Researcher: A tyrosine on one of the target's strands faces the binder's first and fourth helices. The target is an N-acetyltransferase family protein from Actinoalloteichus.

Its sequence is: MGAAPGRCHRPGAAVPRRRGRGGCRGYAYAGSWRDKPAYRHTVEDSIYVRPDRTGLGIGGALLSRLLGECARAGARRMIAVIADSGDASSTELHRRHGFTEVGRLVGVGFKHGRWWDTALWQRPLGVAGWGAGPGVGEVSRPGG

The starting minibinder is: SRFPSRPMKEKFEIVREVFAEQGNEAAIRKARELLRPEISDPEARRRFEEMLEELGREGPEADIFAFMEQLVAFMFRLYQ

This is the structural model for those sequences.
Amino acid sequence: MGAAPGRCHRPGAAVPRRRGRGGCRGYAYAGSWRDKPAYRHTVEDSIYVRPDRTGLGIGGALLSRLLGECARAGARRMIAVIADSGDASSTELHRRHGFTEVGRLVGVGFKHGRWWDTALWQRPLGVAGWGAGPGVGEVSRPGG
Amino acid sequence: SRFPSRPMKEKFEIVREVFAEQGNEAAIRKARELLRPEISDPEARRRFEEMLEELGREGPEADIFAFMEQLVAFMFRLYQ
Repeated sequence: MGAAPGRCHRPGAAVPRRRGRGGCRGYAYAGSWRDKPAYRHTVEDSIYVRPDRTGLGIGGALLSRLLGECARAGARRMIAVIADSGDASSTELHRRHGFTEVGRLVGVGFKHGRWWDTALWQRPLGVAGWGAGPGVGEVSRPGG
Repeated sequence: SRFPSRPMKEKFEIVREVFAEQGNEAAIRKARELLRPEISDPEARRRFEEMLEELGREGPEADIFAFMEQLVAFMFRLYQ
């Protein structure tokens, strides 16, 4: 069983890392999508997994845990902001976990000599979207 | 708030990129520049500096994932 050094609490739990063998294999957290009160129930995920050539399940474990933690904390939507940089792993991970692409910002990024799109993906949290967690059974109305 | 602010997330991203491009020492300097001002409690600031010193001892073999996980976890504890 791996040790759990300095984990993110409420919410944005990180996956336990293994000590002495190459360090952490990945981490994740969720933050406010926007800071204004009207958006207090909407979060954006951040997931970082060691690059290697296999699909692994580390990302899946991180995202599944994060979804549960955020739903339990009362979040109603999770947003994923995905750079379309030629690596489809983030897109495939999110699609497998119930995210749907809801928008695409064409050519808004420029890095490594190339223009990149930024895709916006989202999924619900709560009774309809996740089912398994002990989270709230009803949705909150937006304030503001 | 229950969740870190969007500016906080953006600071994490900057530190991660600095680590990836310039290594452990540069990332520590950037974390001090961007995240230390977010810590108002003097005792928490001292603990932050202790954590950065510990991370710095890993030298050029420092692992970006372990570095960022510890940094993010520290900042999240301030929201408790």

How do they meet?

Modeller: All structures and binding effects here are predictions, with no binder made or tested. That tyrosine, Tyr29, joins Tyr27 and Tyr48 in an aromatic surface under the helices, while the binder's opening loop runs along target Ser32. Each candidate is compared with the parent, the best design so far.

Researcher: What does S5Q/E13F/R77Y do? Binder Glu13 hydrogen-bonds to target Tyr48, Ser5 grazes Asp35, and Arg77 has no steady contact.

Modeller: Predicted affinity falls. Gln5 rests on target Asp35, but neither new aromatic ring finds a lasting partner. The replacements' separate effects are unclear.

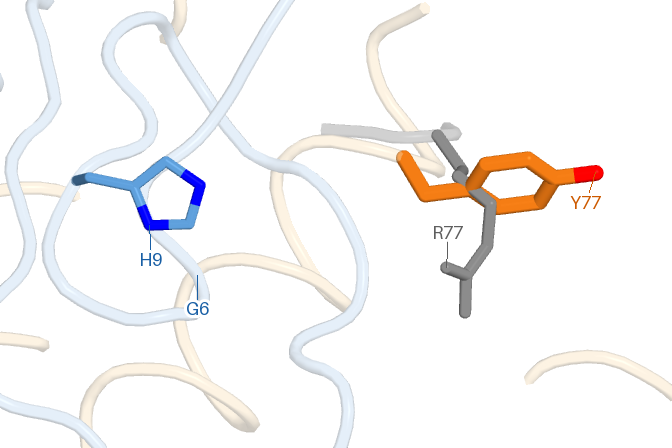
R77Y near target Gly6 and His9, with the old side chain gray, the new one orange and target residues blue. Throughout, dashed lines are the polar contacts of just the one model drawn; the text follows the consensus of the predictions, so the two can differ.

Researcher: And P7F/F65M? Binder Pro7 brushes target Asp35, while Phe65 lies against Cys24, Tyr27 and the stretch from Tyr48 to Pro51.

Modeller: The pair is predicted to be neutral. Phe7 still only brushes Asp35. Methionine keeps target Cys24, Tyr27 and Arg50 and adds Gly26, so a flexible hydrophobic chain may suffice here.

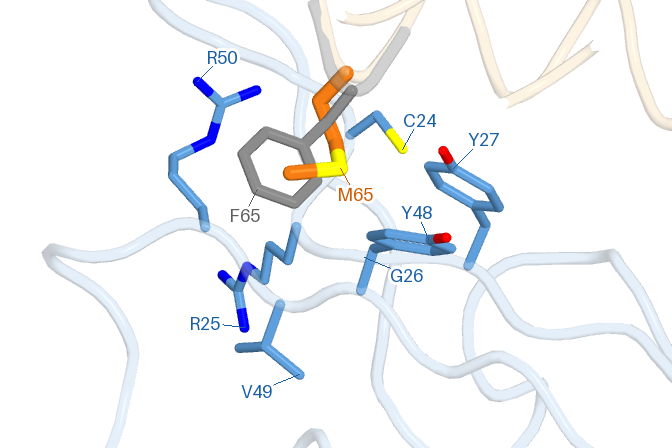
F65M with target Cys24, Tyr27, Tyr48 and Arg50.

Researcher: In K9R/R16A, binder Lys9 starts with a salt bridge to target Glu44, and Arg16 leans on Tyr48.

Modeller: This is a poorer predicted binder. Arg9 keeps the bridge and reaches target Tyr29, but Ala16 loses Tyr48. Uncovering that ring is a plausible cost.

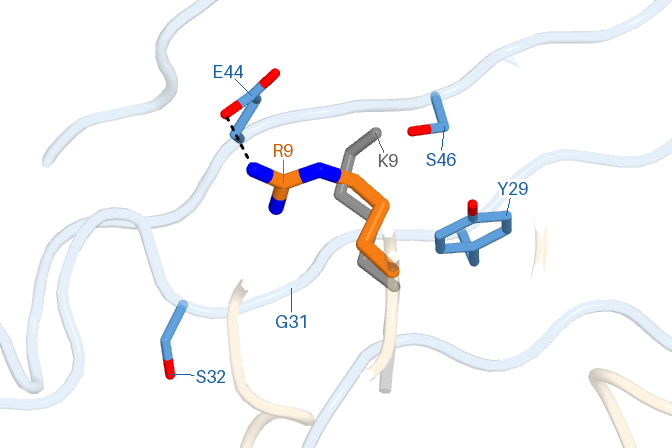
K9R with target Tyr29 and Glu44.

Researcher: What about R2N/E13W/E69Y? Binder Arg2 hydrogen-bonds to the target's Ala73 backbone and Glu13 to Tyr48, while Glu69 meets Cys24 and Tyr27.

Modeller: Predicted affinity falls sharply. No reliable binding arrangement emerges, so contacts cannot explain the loss.

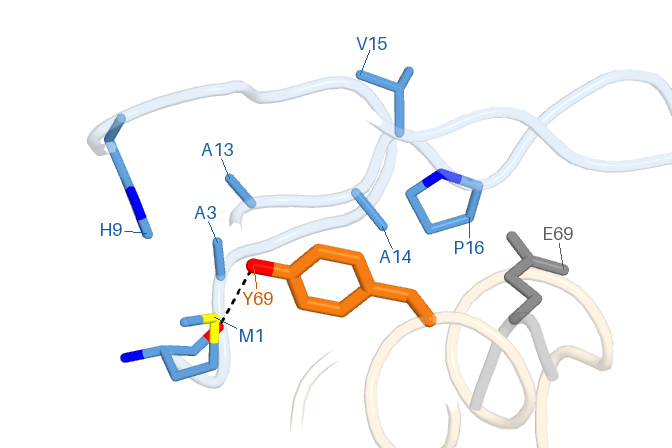
E69Y near target His9, Ala13 and Val15.

Researcher: Does K9H alone matter, given binder Lys9's bridge to target Glu44?

Modeller: Predicted affinity holds level. Histidine hydrogen-bonds to target Tyr29 and Ser46 instead, suggesting that the bridge is replaceable.

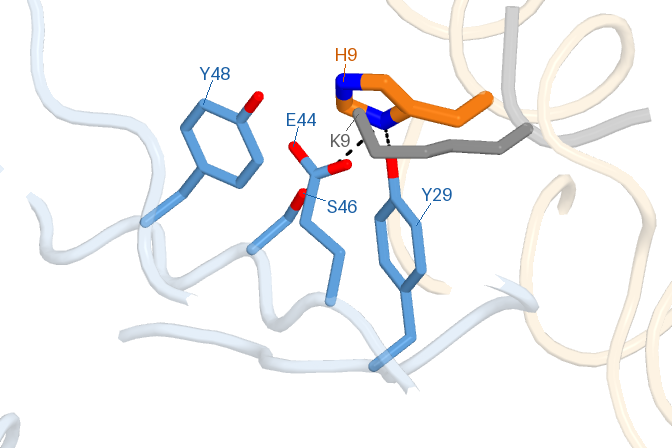
K9H with target Tyr29, Glu44 and Ser46.

Researcher: Take E13V/V72T/Q80R. Binder Glu13 bonds to target Tyr48, Val72 sits on Tyr29, and Gln80 is free.

Modeller: Together they are predicted to be neutral. The binder shifts, Val13 loses the hydrogen bond, and Arg80 skims target Gly2. Thr72 stays on Tyr29, probably because threonine shares valine's branched shape.

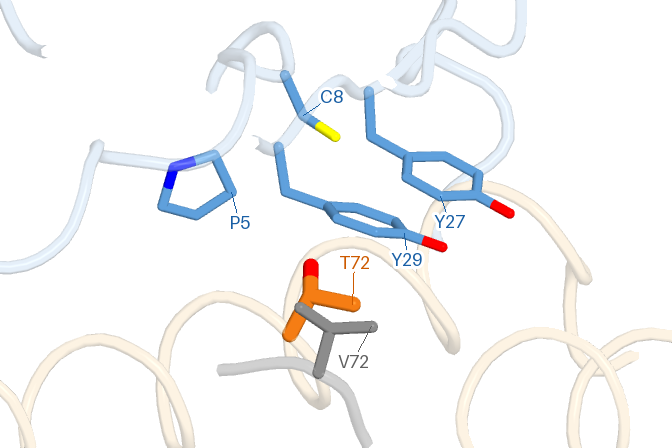
V72T with target Tyr27 and Tyr29.

Researcher: How does E13Y/R16W/A66Q fare? Binder Glu13 and Arg16 both contact target Tyr48, and Ala66 grazes Cys24.

Modeller: The combination is predicted to be deleterious. In a shifted pose, Tyr13 bonds to target Lys111, Trp16 covers Tyr27 and Tyr48, and Gln66 makes only light contact. Binder Arg6 loses its bond to the target's Trp33 backbone. The larger rings may displace the helix.

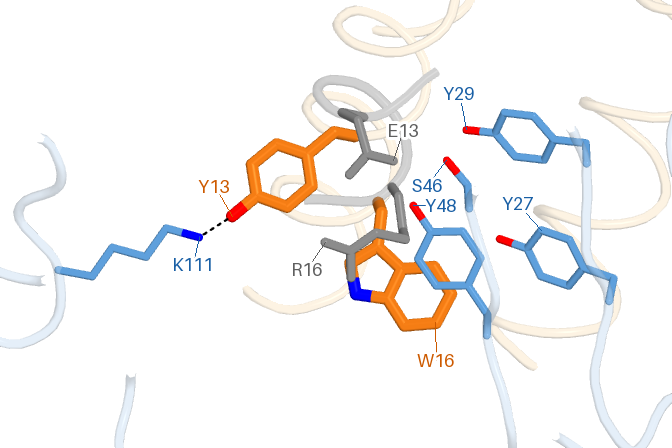
R16W and E13Y with target Tyr27, Tyr48 and Lys111.

Researcher: What happens with K9T, at the binder lysine paired with target Glu44?

Modeller: Predicted affinity rises, and this becomes the parent. Thr9 packs against target Tyr29, while binder Phe3 gains Cys70 and Ala73. A compact side chain may seat the binder better, outweighing the lost salt bridge.

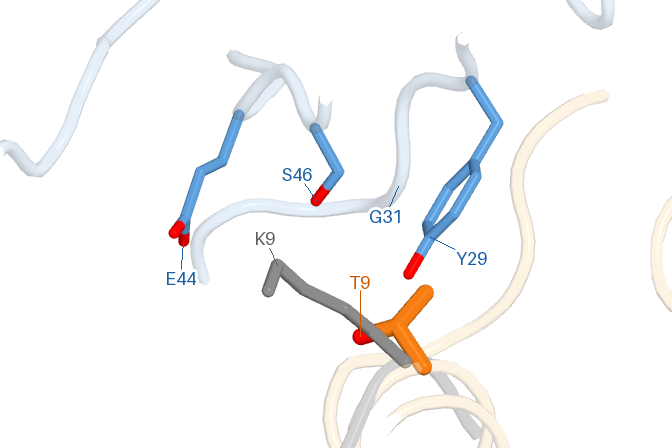
K9T with target Tyr29 and Glu44.

Researcher: Consider S5V/E13P/R16V. Binder Ser5 skims target Ser32 and Asp35, Glu13 now bonds to Tyr29 and Tyr48, and Arg16 rests on Tyr48.

Modeller: It is a far poorer predicted binder, without a trustworthy pose. Proline lacks the backbone hydrogen a helix needs and may disrupt the first helix, though it is not isolated here.

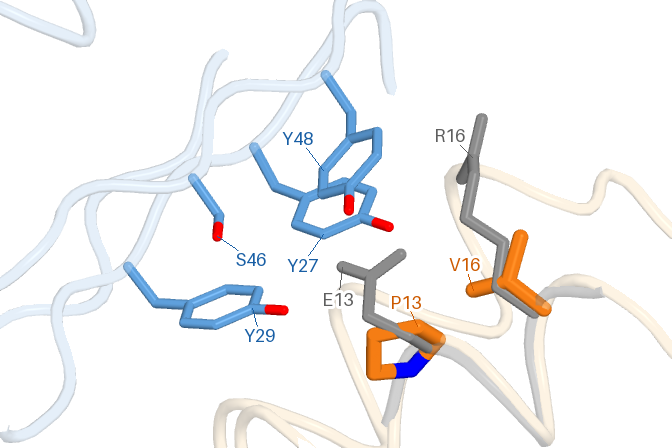
E13P and R16V laid onto the parent's pose, with target Tyr27, Tyr29 and Tyr48.

Researcher: And P4L/E69L/R77Q? Binder Pro4 meets target Gly31 and Ser32. Glu69 touches Cys24 and Tyr27 and pairs with Arg17 and Arg19, while Arg77 grazes Arg10.

Modeller: Predicted affinity falls. Leu4 keeps the backbone bond to target Ser32 and reaches Tyr29, which binder Phe76 leaves. Gln77 is free. Leu69 adds packing around target Cys8 but cannot form salt bridges, a possible cost among these arginines.

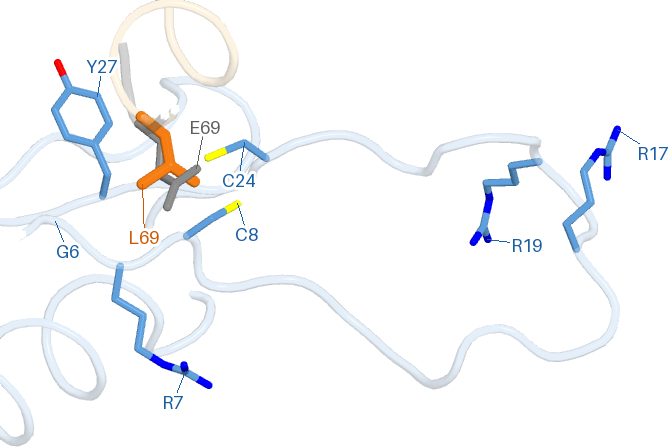
E69L with target Cys8, Arg17, Arg19 and Tyr27.

Researcher: F12M/R16N changes the binder's Phe12, on target Tyr29, and Arg16, on Tyr48.

Modeller: The pair is predicted to be deleterious. Both new side chains only graze the tyrosines, and binder Glu13 loses its hydrogen bonds. The aromatic surface probably needs fuller coverage.

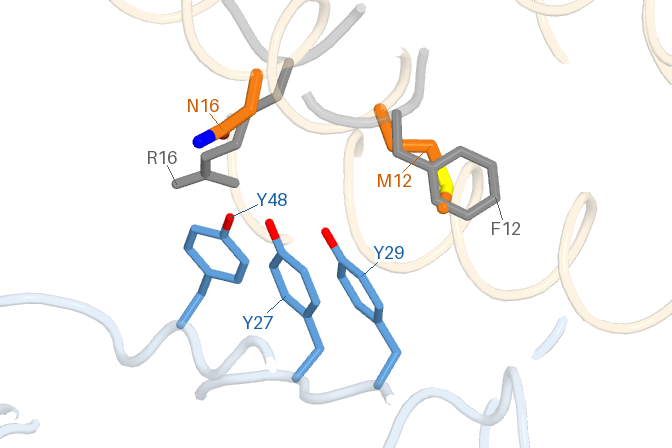
R16N and F12M with target Tyr27, Tyr29 and Tyr48.

Researcher: What of R16S/D63N? Besides binder Arg16 on target Tyr48, this involves Asp63's salt bridge to Arg50.

Modeller: Predicted affinity falls a long way. Serine leaves Tyr48, and uncharged Asn63 only brushes target Cys24 and Arg50. Losing packing and a charge pair together may explain the size.

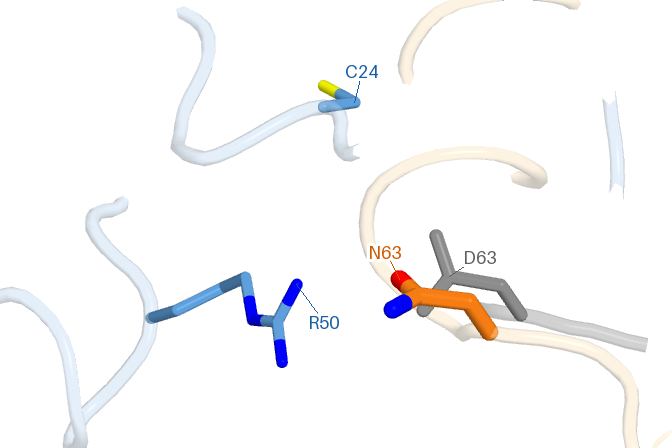
D63N with target Cys24 and Arg50.

Researcher: Then R6K/E13R/D63A? Binder Arg6 bonds to the target's Trp33 and Asp35 backbone and pairs with Glu44, close to the like-charged Arg34. Glu13 holds Tyr29 and Tyr48, and Asp63 holds Arg50.

Modeller: Predicted affinity barely moves. The pose shifts, Lys6 keeps target Asp35 and Glu44, and Arg13 engages Glu44 and Ser46. Ala63 has no partner, so its former bridge is either dispensable or compensated for.

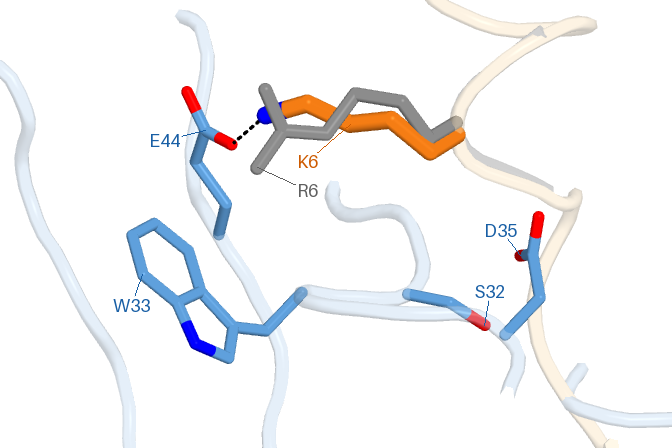
R6K with target Trp33, Asp35 and Glu44.

Researcher: Does L78V register? Binder Leu78 has no lasting target contact.

Modeller: It is predicted to be neutral. Valine also stays clear of the target, which probably explains this.

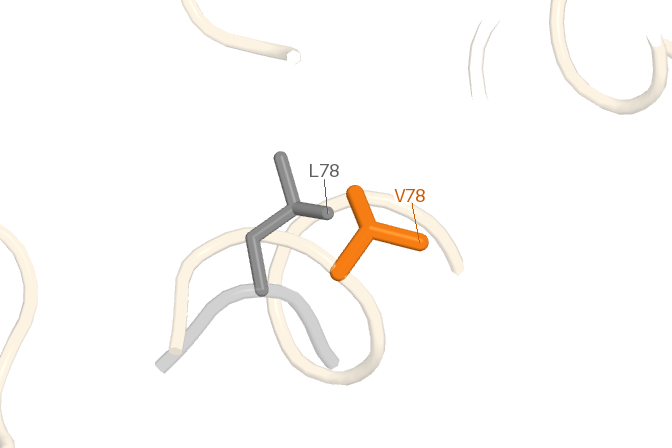
L78V, with no target residue close enough to draw.

Researcher: How about F65Y, where the binder's ring lies on target Tyr27 and Tyr48 through Pro51?

Modeller: The candidate is neither a better nor a poorer predicted binder. Tyrosine keeps the packing and bonds to the target's Val49 backbone, but binder Glu13 loses its bond to Tyr29, perhaps offsetting that.

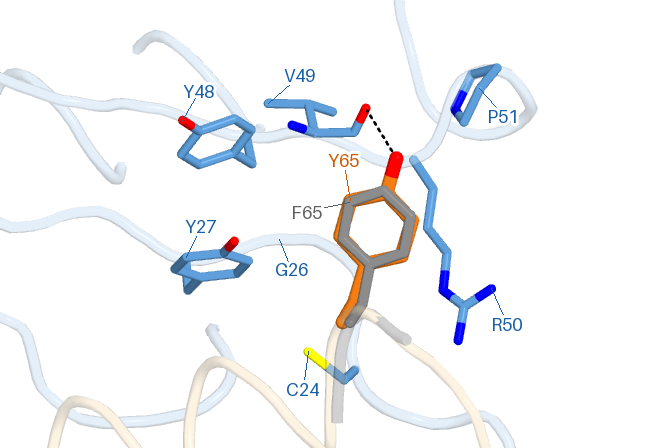
F65Y with target Tyr27, Tyr48, Val49 and Arg50.

Researcher: And R2P/E10R/F65Y? Binder Arg2 rests on target Ala73, Glu10 is free, and Phe65 occupies that same patch.

Modeller: This is a better predicted binder and the new parent. Pro2 brushes Ala73, Arg10 stays free, and Tyr65 keeps the packing. As the pose shifts, binder Arg6 moves away from target Arg34, possibly easing repulsion. F65Y alone changes little, so the other replacements probably contribute.

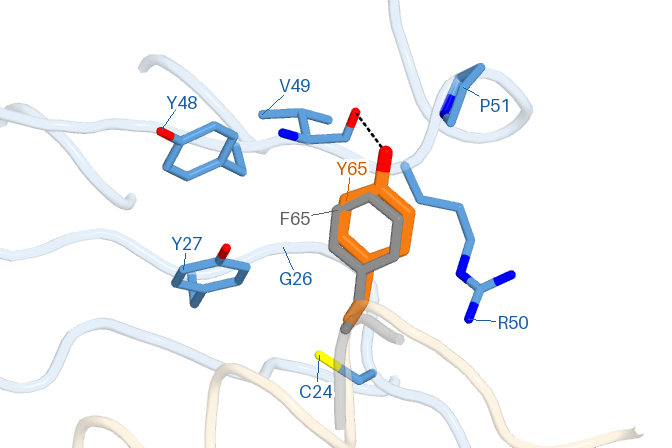
F65Y with target Cys24, Tyr27, Tyr48 and Pro51.

Researcher: What does F3W/E13M/E69D bring? Binder Phe3 nestles among target Ala30, Gly31, Val43, Cys70, Ala73 and Ala75. Glu13 bonds to Tyr48, and Glu69 meets Cys8, Cys24 and Tyr27.

Modeller: Predicted affinity falls. The binder moves, Trp3 loses steady contact, Met13 only skims the tyrosines, and Asp69 loses target Cys8. Tryptophan may be too large for that hydrophobic pocket.

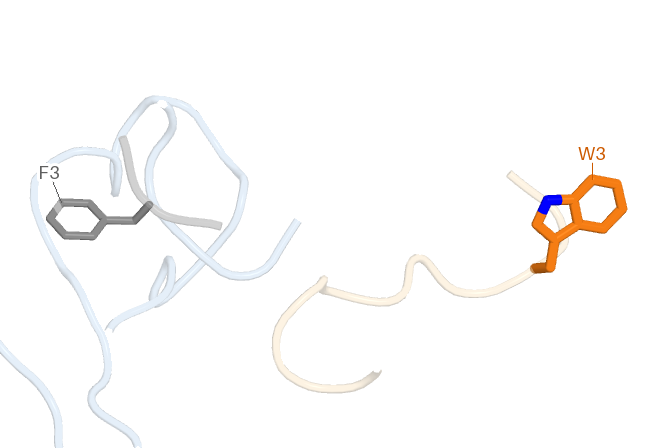
F3W, with the old binder laid onto the new pose and no target residue close enough to draw.

Researcher: In P7A/F76I, binder Pro7 grazes target Asp35 and Phe76 lies on Tyr29.

Modeller: The pair is predicted to be beneficial and is carried forward. The pose adjusts, with Ile76 still on Tyr29. Alanine has the backbone hydrogen that proline lacks and bonds to Asp35, a plausible gain, though neither replacement is isolated.

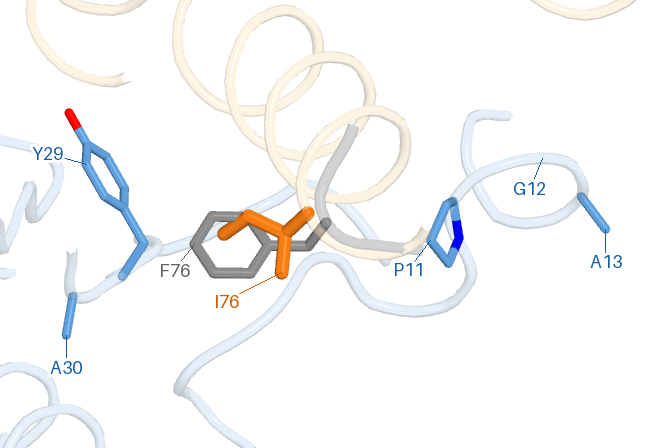
F76I with target Pro11, Tyr29 and Ala30.

Researcher: And F3I/E13Q? Binder Phe3 contacts target Val43, Cys70, Ala73 and Ala75, while Glu13 bonds to Tyr29 and Tyr48.

Modeller: Predicted affinity stays about the same. In a shifted pose, Ile3 retains Val43 and Ala73, so a smaller hydrophobic group seems acceptable. Gln13 loses the hydrogen bonds, while binder Arg16 gains one to target Tyr27.

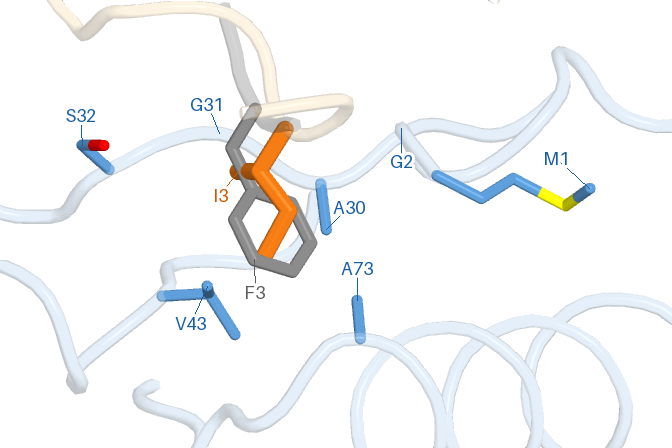
F3I with target Gly31, Val43 and Ala73.

Researcher: Which design is best overall?

Modeller: The one carrying R2P/P7A/K9T/E10R/F65Y/F76I, a far better predicted binder than the start, with a confidently modelled interface.

Its sequence is: SPFPSRAMTRKFEIVREVFAEQGNEAAIRKARELLRPEISDPEARRRFEEMLEELGREGPEADIYAFMEQLVAFMIRLYQ

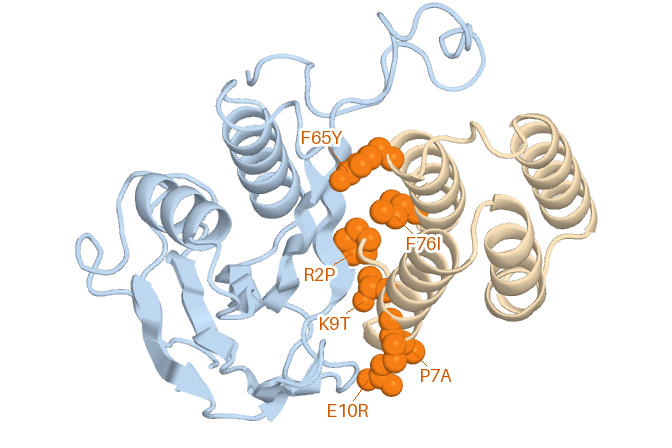
The final complex, with the target pale blue, the binder pale orange and side chains that differ from the start as orange spheres.

Researcher: What does this target want from a binder?

Modeller: The predictions favor covering its tyrosines. Binder Thr9, Phe12, Val72 and Ile76 surround Tyr29, Arg16 lies on Tyr48, and Met68, Glu69 and an aromatic ring at 65 cover Tyr27. They also favor phenylalanine or isoleucine at binder position 3, backbone hydrogen bonds from Pro4 and Ala7 to target Ser32 and Asp35, and a positive side chain at 6 facing Glu44.

The predictions argue against replacing binder Arg16 or Glu69, and against tryptophan at 3 or aromatics and proline at 13, although all of those changes come with other replacements. Salt bridges look more negotiable, since compact threonine at 9 gives a better predicted binder than the charge-paired lysine.